Side-chain substitutions in a minibinder against a Ranunculaceae MADS-box protein

A tyrosine on one of the target's helices lies against all three strands of the starting binder. The target is a MADS-box protein from Ranunculaceae, possibly a single domain of it, and the binder is a 63-residue minibinder. All structures and binding effects here are computed estimates that only experiments could confirm.

Target sequence: MGRGKIEIKRIENPTNRQVTYSKRRAGILKKAKELNVLCDAQVALIMFSTTDKLTDFVSPNTTMKKTFDMYQQASGTNLWNSHYEKMQEALKKQKETNRKLRKEIGQRVGGEDLSDLSFEELCGLEQHLESSVKIVAQRKFTQITTQTETSKKKIKSLEEMHNNLLHEYKDLRKNMH

Starting binder: SLKIVIIVIKESDDPDFEKKVLPILDDVVEILLSDPDPDVDIDIDIDDSDGIQAFKVKILVEN

Backbone model:
């Protein structure tokens, strides 16, 4: 009778690793096969890439359709209602997170929604903004300094070229004597 | 976006089925999250109607 939802704790990767789609596909296929063998389970996998390339897998001695039909039987009489409700809840959570992030961005960039902040929160926001301005200003000055040093090196190079040409011209005039 | 659906249906009366499945699903999640990204949405549904236990794992990775 009871239905349970188990949330798998996300595994945060503490390093900057990049995993291509091909490696992800191969790894997920391997895990699907492990589920079939190690857990004595009937498994179906459907995977679409960002370019809509399809990868699928189904346990031996069954079909994708049979596996989906068995899941619908196991999930009860109305799979669509439960699935729809979970999709709507996930969408609602994402919309709320998006709204909160947009509000924070608006407060930091455009001065919006400040009436919701306490005095202490406004002081903290002010300090954060001052720090951000200093960071941007420092990077701007570094860029200007780099451009100035590059220009100085170019001017020096042109001055050396000019002096070398003058020296060659003076030598030519002396050899005319 | 990357879309993945995995359906796992219990075929035996192993009382440790969930304990065996969950670590492997954790490995699937780890493969998908090379860098933690708040745009990843993972939904796992466990149905145990009439003594049949099944997992449906739906994963959506958005950029």
């Amino acid at each position: 009778m009871g239905r349970g939802k188990i949330e798998i704790k996300r595994i945060e990767n503490p390093t900057n690793r990049q995993v291509t789609y091909s490696k992800r596909r191969a790894g997920i296929l391997k895990k699907a096969k492990e589920l079939n063998v190690l857990c004595d389970a009937q498994v179906a996998l459907i995977m679409f890439s960002t370019t809509d390339k399809l990868t699928d897998f189904v346990s031996p001695n069954t079909t994708m359709k049979k596996t989906f039909d068995m899941y619908q039987q196991a999930s009860g009489t109305n799979l669509w209602n439960s699935h729809y409700e979970k999709m709507q809840e996930a969408l609602k959570k994402q919309k709320e997170t998006n709204r909160k992030l947009r509000k924070e961005i608006g407060q930091r960039v455009g001065g919006e929604d400040l009436s919701d902040l306490s005095f202490e929160e406004l002081c903290g926001l002010e300090q954060h903004l001052e720090s951000s301005v200093k960071i941007v200003a420092q990077r701007k000055f570094t860029q200007i300094t780099t451009q100035t040093e590059t220009s100085k090196k170019k001017i020096k190079s042109l001055e050396e070229m000019h002096n070398n040409l003058l020296h060659e011209y003076k030598d030519l005039r002396k050899n005319m004597h | 976006s990357l879309k993945i659906v995995i359906i796992v249906i219990k075929e035996s009366d192993d009382p440790d089925f969930e304990k065996k499945v969950l670590p492997i699903l954790d490995d699937v999640v780890e493969i998908l999250l090379s860098d933690p990204d708040p745009d990843v949405d993972i939904d796992i549904d466990i149905d145990d109607s009439d003594g049949i236990q099944a997992f449906k794992v739906k994963i959506l990775v958005e950029n």

That tyrosine is Y71. Beside it, the binder's first strand pairs through backbone hydrogen bonds with target Q42, A44, I46 and F48, while the binder's helix rests on the target helix bearing R24, K31 and L35. Each round makes substitutions in the baseline, the best binder so far, and is compared with it.

Round 1. E30->F replaces a helix residue with no steady target contact, and I44->Q replaces a second-strand residue resting on target I8. The variant ranks far worse and is dropped. No reliable complex emerges from the prediction, so the cause is uncertain, although a polar glutamine may disturb hydrophobic packing around the strand.

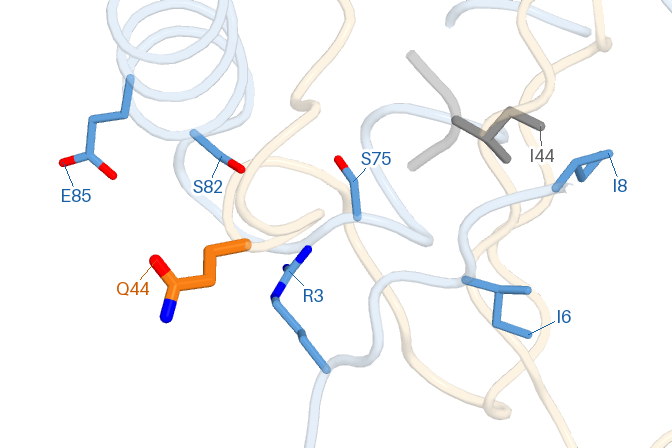
I44->Q, overlaid on the earlier pose, with target residues including I6 and I8; in close-ups the old side chain is gray, the new one orange and target residues blue. Each close-up shows one of several predicted models, with close polar atoms joined by dashes; the text goes by what most predictions agree on, which may be fewer bonds.

Round 2. V5->L alters a first-strand residue paired with target I46. E11->S removes a loop glutamate that touches target A41 and Q42 and sits near the like charge of D40. This design is predicted to bind better and becomes the baseline. The backbone bonds persist, S11 settles against target D40, and binder F17 and D47 gain packing with target C39 and Y71, respectively. Relief of charge repulsion is a plausible reason, though L5 may also contribute.

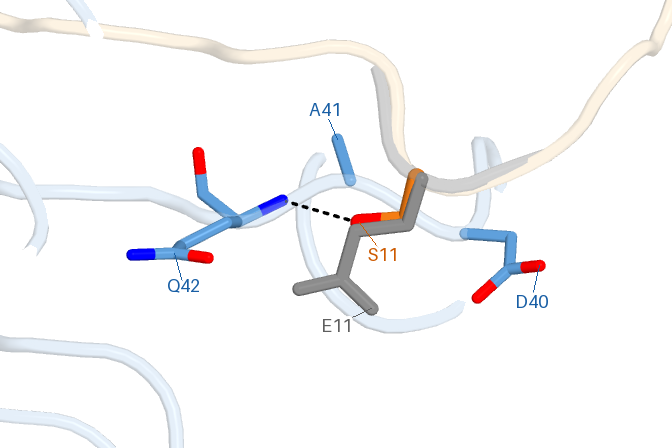
E11->S with target D40, A41 and Q42.

Round 3. D35->Y changes a loop residue that grazes target R24, and A54->Q enlarges a third-strand residue lying on target Y71. The pair underperforms badly in silico and is discarded. Y35 packs against the arginine, but the binder shifts, Q54 has no steady partner, and binder L2 and I9 leave target Y21 and T67. The space beside Y71 may suit only a small side chain.

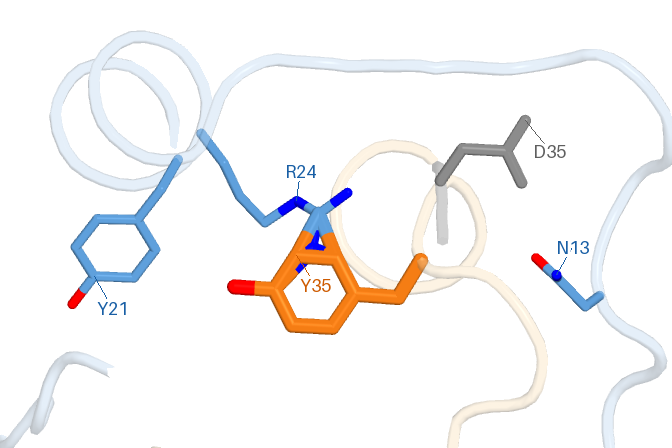
D35->Y with target N13, Y21 and R24.

Round 4. P38->V replaces a loop proline with no steady contact. D47->V replaces a second-strand aspartate that hydrogen-bonds to target Y71 and touches S75. The result scores above the baseline and takes its place. V47 gives up the hydrogen bond but packs across target Y71, A74 and S75, while V38 only brushes target R10 and R24. Valine favors strands and avoids the cost of partly burying a charge, which makes position 47 the likelier, though unproven, source of the gain.

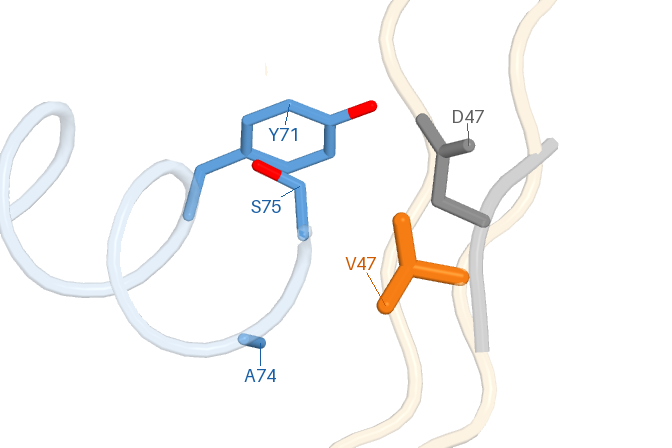
D47->V with target Y71, A74 and S75.

Round 5. I31->Q changes a helix residue lying across target R24, G27 and K31, and D39->N neutralizes a second-strand residue at the fringe of target R10. The variant ranks about level with the baseline, which stays. Q31 keeps only target G27 and N39 has no steady contact, but binder L32 picks up target R24, perhaps offsetting the loss.

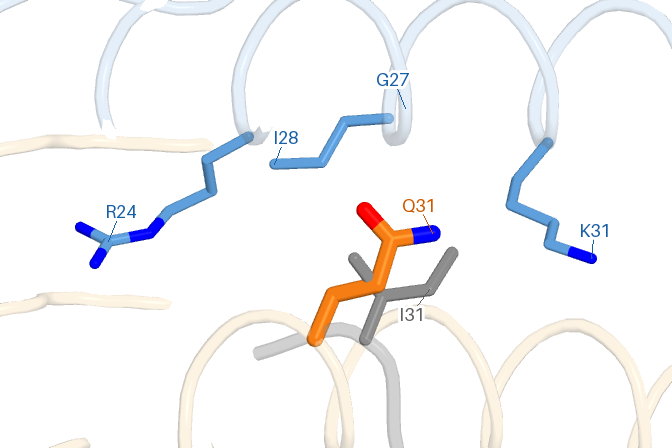
I31->Q with target R24, G27, I28 and K31.

Round 6. S12->D replaces a loop serine hydrogen-bonded to target D40, and I31->N shortens the isoleucine on target R24, G27 and K31. This design is expected to be a weaker binder and is set aside. In a shifted pose, D12 faces the like charge of target D40, N31 loses its contacts, and binder L32 leaves target I28. Repulsion could be responsible, as could asparagine's shorter reach and poorer fit in helices compared with glutamine.

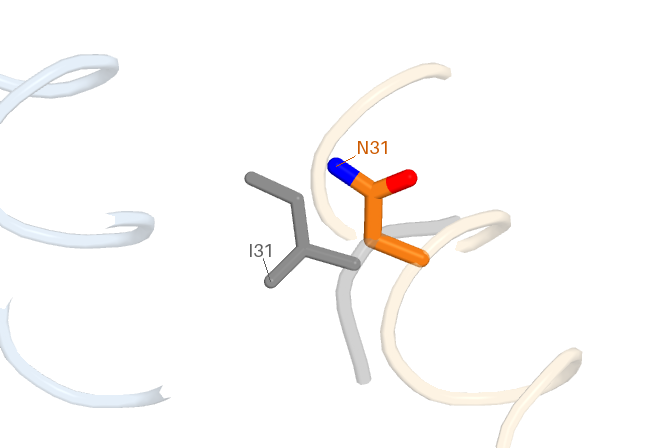
I31->N, with no target residue near enough to be drawn.

Round 7. S11->D changes the loop serine against target D40, and I24->K changes a helix residue packed among target K31, E34, L35 and L38. Predicted binding is essentially unchanged, and the baseline stands. K24 still touches target L35 and forms a salt bridge with E34, possibly balanced by repulsion from K31. D11 keeps the backbone bond to target D40, so an acid at this position can evidently be tolerated, although binder S12 loses its hydrogen bond.

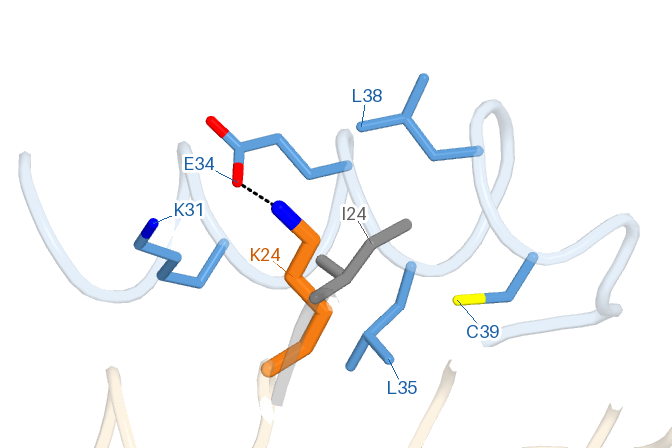
I24->K with target K31, E34, L35, L38 and C39.

Round 8. K20->L replaces a helix lysine just reaching target L38 and C39, and K56->I replaces a third-strand lysine lying on target Y71. The variant scores far below the baseline and is not kept. L20 packs on target C39 and I56 still meets Y71, but binder A54 loses the tyrosine and S12 loses its bond to target D40. A branched isoleucine may fit beside the ring less well than a flexible lysine.

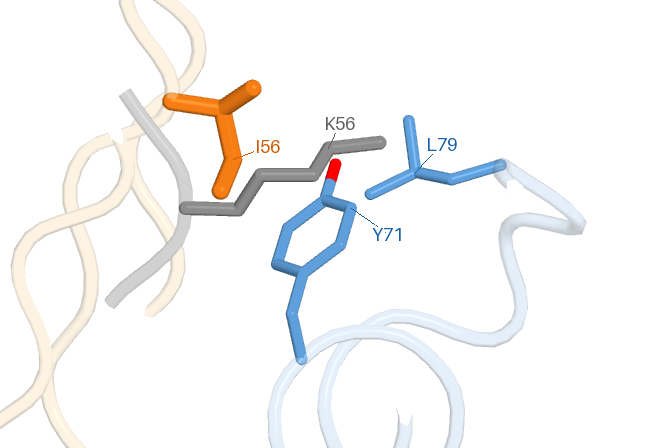
K56->I with target Y71 and L79.

Round 9. E30->D shortens the helix glutamate that has no steady partner, and F55->L trims a third-strand residue in marginal contact with target Y71. Together they outperform the baseline in silico, and both are carried forward. Neither position gains a contact, although the pose shifts and binder S49 now packs on target A74. The contacts do not clearly explain the improvement.

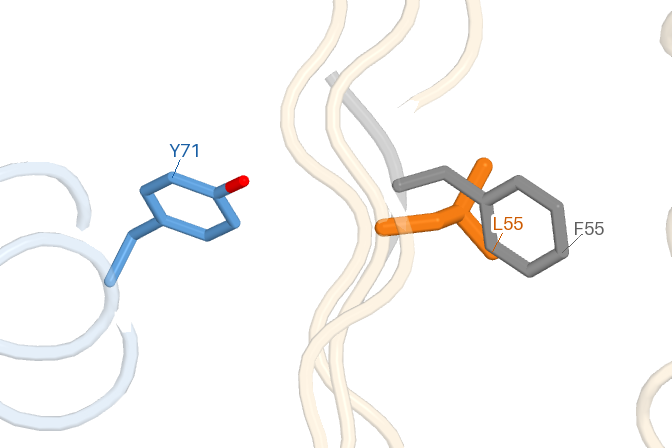
F55->L with target Y71.

Round 10. K3->M and I4->M alter the first strand, where K3 pairs with the backbone of target F48 and I4 rests on target M47. The design is predicted to bind worse, so the baseline holds. The pairing survives a shift in pose, and M4 additionally reaches target I28 and L45. These added contacts do not account for the decline; methionine may support the strand less well than the branched isoleucine.

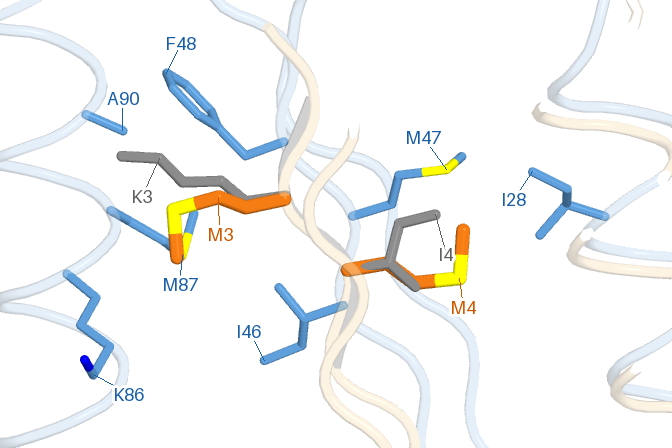
K3->M and I4->M with target residues including I28, I46, M47 and F48.

Round 11. I24->R replaces the isoleucine among target K31, E34, L35 and L38, and K56->W replaces the lysine on target Y71. The variant ranks far worse and is dropped. Its placement on the target is too uncertain to read contacts. Since lysine is tolerated at position 24 in round 7, the bulky tryptophan is the stronger suspect, but arginine is not cleared.

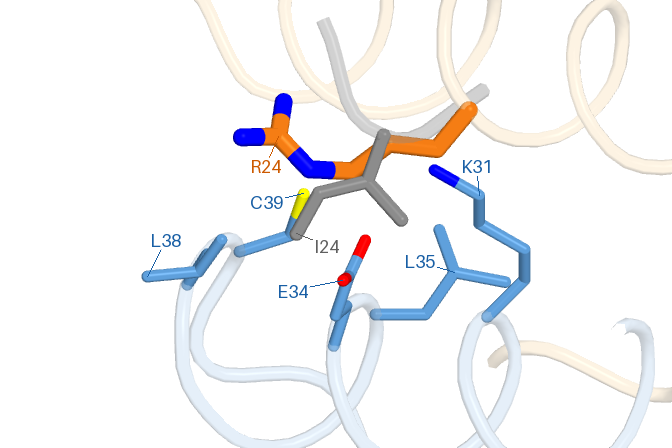
I24->R with target K31, E34, L35, L38 and C39.

Round 12. I24->A truncates the same helix isoleucine, and D27->Q removes a neighboring aspartate's charge, which forms a salt bridge with target K31. A much weaker binder is expected, and neither substitution is kept. The pose shifts, A24 reaches only target L35, Q27 offers K31 a neutral hydrogen bond, and binder F17 leaves target C39. Losing both packing and charge pairing probably loosens the helix.

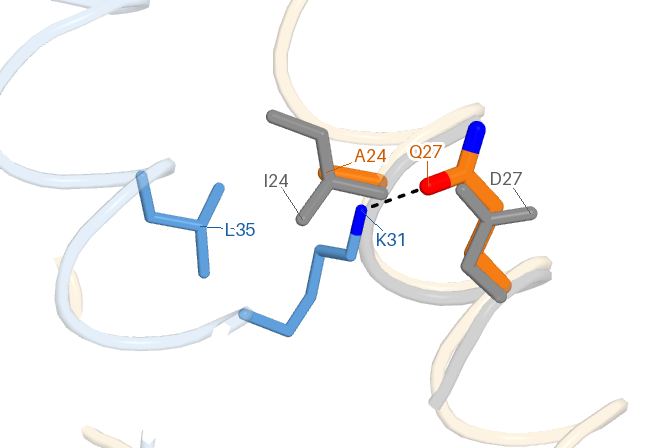
I24->A and D27->Q with target K31 and L35.

Round 13. I7->K changes a first-strand residue that pairs with target A44 and nestles against T67, F68 and Y71. V21->I enlarges a helix residue on target L35 and C39. This variant scores far below the baseline and is discarded. The prediction yields no dependable arrangement. Burying a charge in an aromatic pocket seems a likelier cause than the conservative change at position 21.

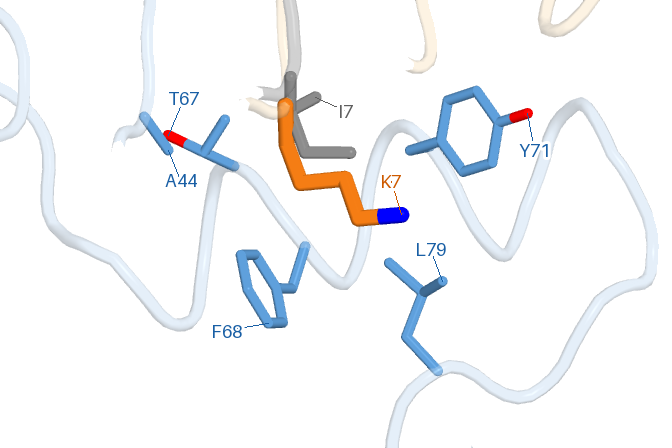
I7->K, overlaid on the earlier pose, with target A44, T67, F68, Y71 and L79.

Round 14. S1->Y replaces the terminal serine, which skims target F48, S49 and T50, and K58->L replaces a third-strand lysine with no steady contact. The design underperforms by a wide margin in silico, leaving the baseline in place. In a shifted pose, Y1 packs on target F48 and bonds to the backbone of T50, while L58 has no partner. These contacts leave the loss unexplained.

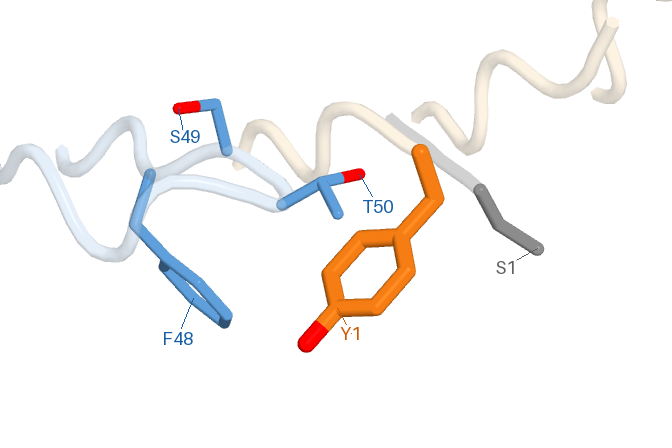
S1->Y with target F48, S49 and T50.

Round 15. I7->F enlarges the isoleucine against target T67, F68 and Y71, and K56->I again replaces the lysine on Y71. The pair is predicted to bind far worse and is not adopted. Both residues keep their partners, but the binder shifts, and its L5 and A54 lose target F68 and Y71, respectively. Phenylalanine may crowd the pocket, yet the A54 loss also occurs in round 8, which suggests a role for I56.

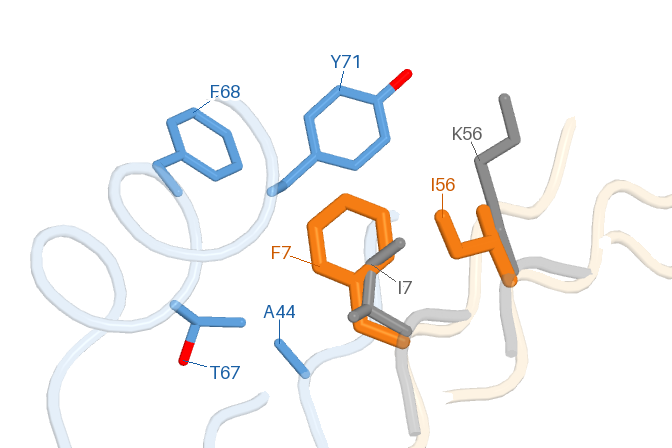
I7->F and K56->I with target A44, T67, F68 and Y71.

Round 16. I9->Y changes a first-strand residue that pairs with target Q42 and touches T67 and M70. K20->Q changes the helix lysine at the edge of target L38 and C39. The variant scores about even with the baseline, which is retained. Y9 keeps target Q42 and M70 but not T67, and Q20 remains peripheral. As the pose shifts, a new salt bridge from binder D35 to target R24 may offset losses at target C39, D40 and A74.

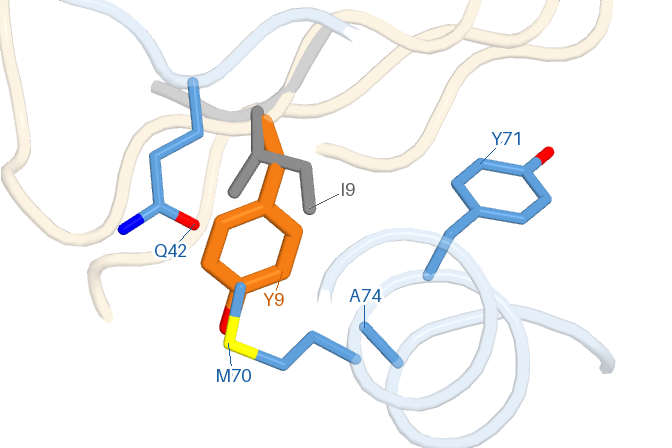
I9->Y with target Q42, M70, Y71 and A74.

Round 17. S12->D changes the loop serine, now only grazing target D40, and I52->S replaces a third-strand isoleucine on target A74. The design ranks far worse and is dropped. Neither new residue holds a steady contact, the pose shifts, and binder S11 loses its backbone bond to target D40. Lost hydrophobic cover of A74 may matter, though D12 also accompanies the decline in round 6.

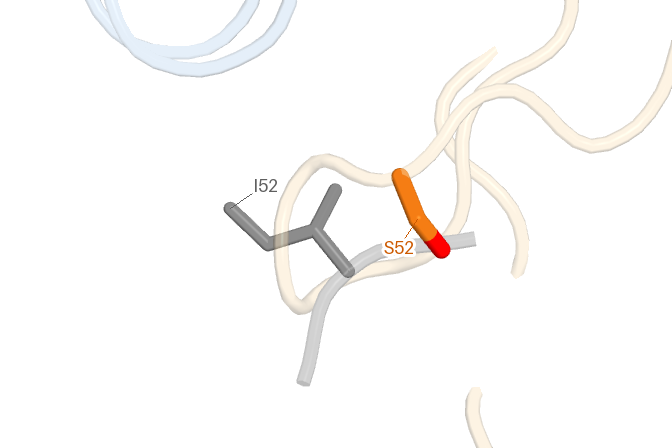
I52->S, with no target residue near enough to be drawn.

The best design overall comes from round 9 and carries V5->L, E11->S, E30->D, P38->V, D47->V and F55->L. It ranks far better than the starting binder, and its interface is predicted with confidence.

Final binder: SLKILIIVIKSSDDPDFEKKVLPILDDVVDILLSDPDVDVDIDIDIVDSDGIQALKVKILVEN

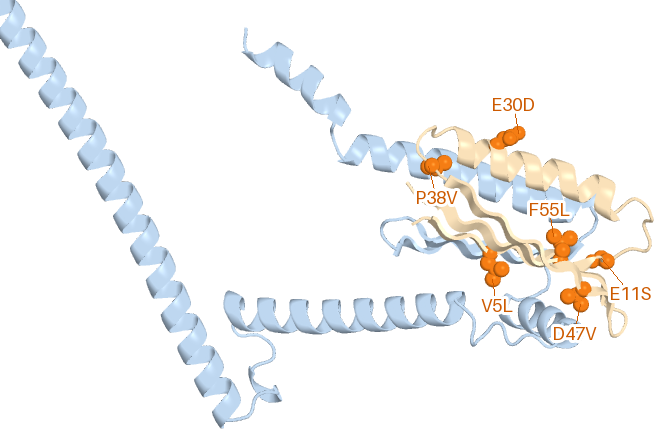
The final complex, with the target pale blue, the binder pale orange and side chains that differ from the start as orange spheres.

Because substitutions come in pairs, preferences at single positions are inferences. The predictions favor a binder whose first strand pairs with the target's backbone through positions 3, 5, 7 and 9, with aliphatic side chains at 4 to 7. Around target Y71 and A74, they favor a medium-sized hydrophobe at binder position 7, valine at 47, isoleucine at 52, a small alanine at 54 and a flexible lysine at 56. Along the binder's helix, they favor nonpolar residues at 17 and 21 near target L35 and C39, a side chain larger than alanine at 24, and an acid at 27 facing target K31. Small neutral residues suit the loop beside target D40, although aspartate is tolerated at binder position 11.

The main things to avoid, on these predictions, are charge or aromatic bulk at binder position 7, isoleucine or tryptophan at 56, aspartate at 12, and weakening positions 24 and 27 together. Extra contacts at the margins of the site do not by themselves improve predicted binding.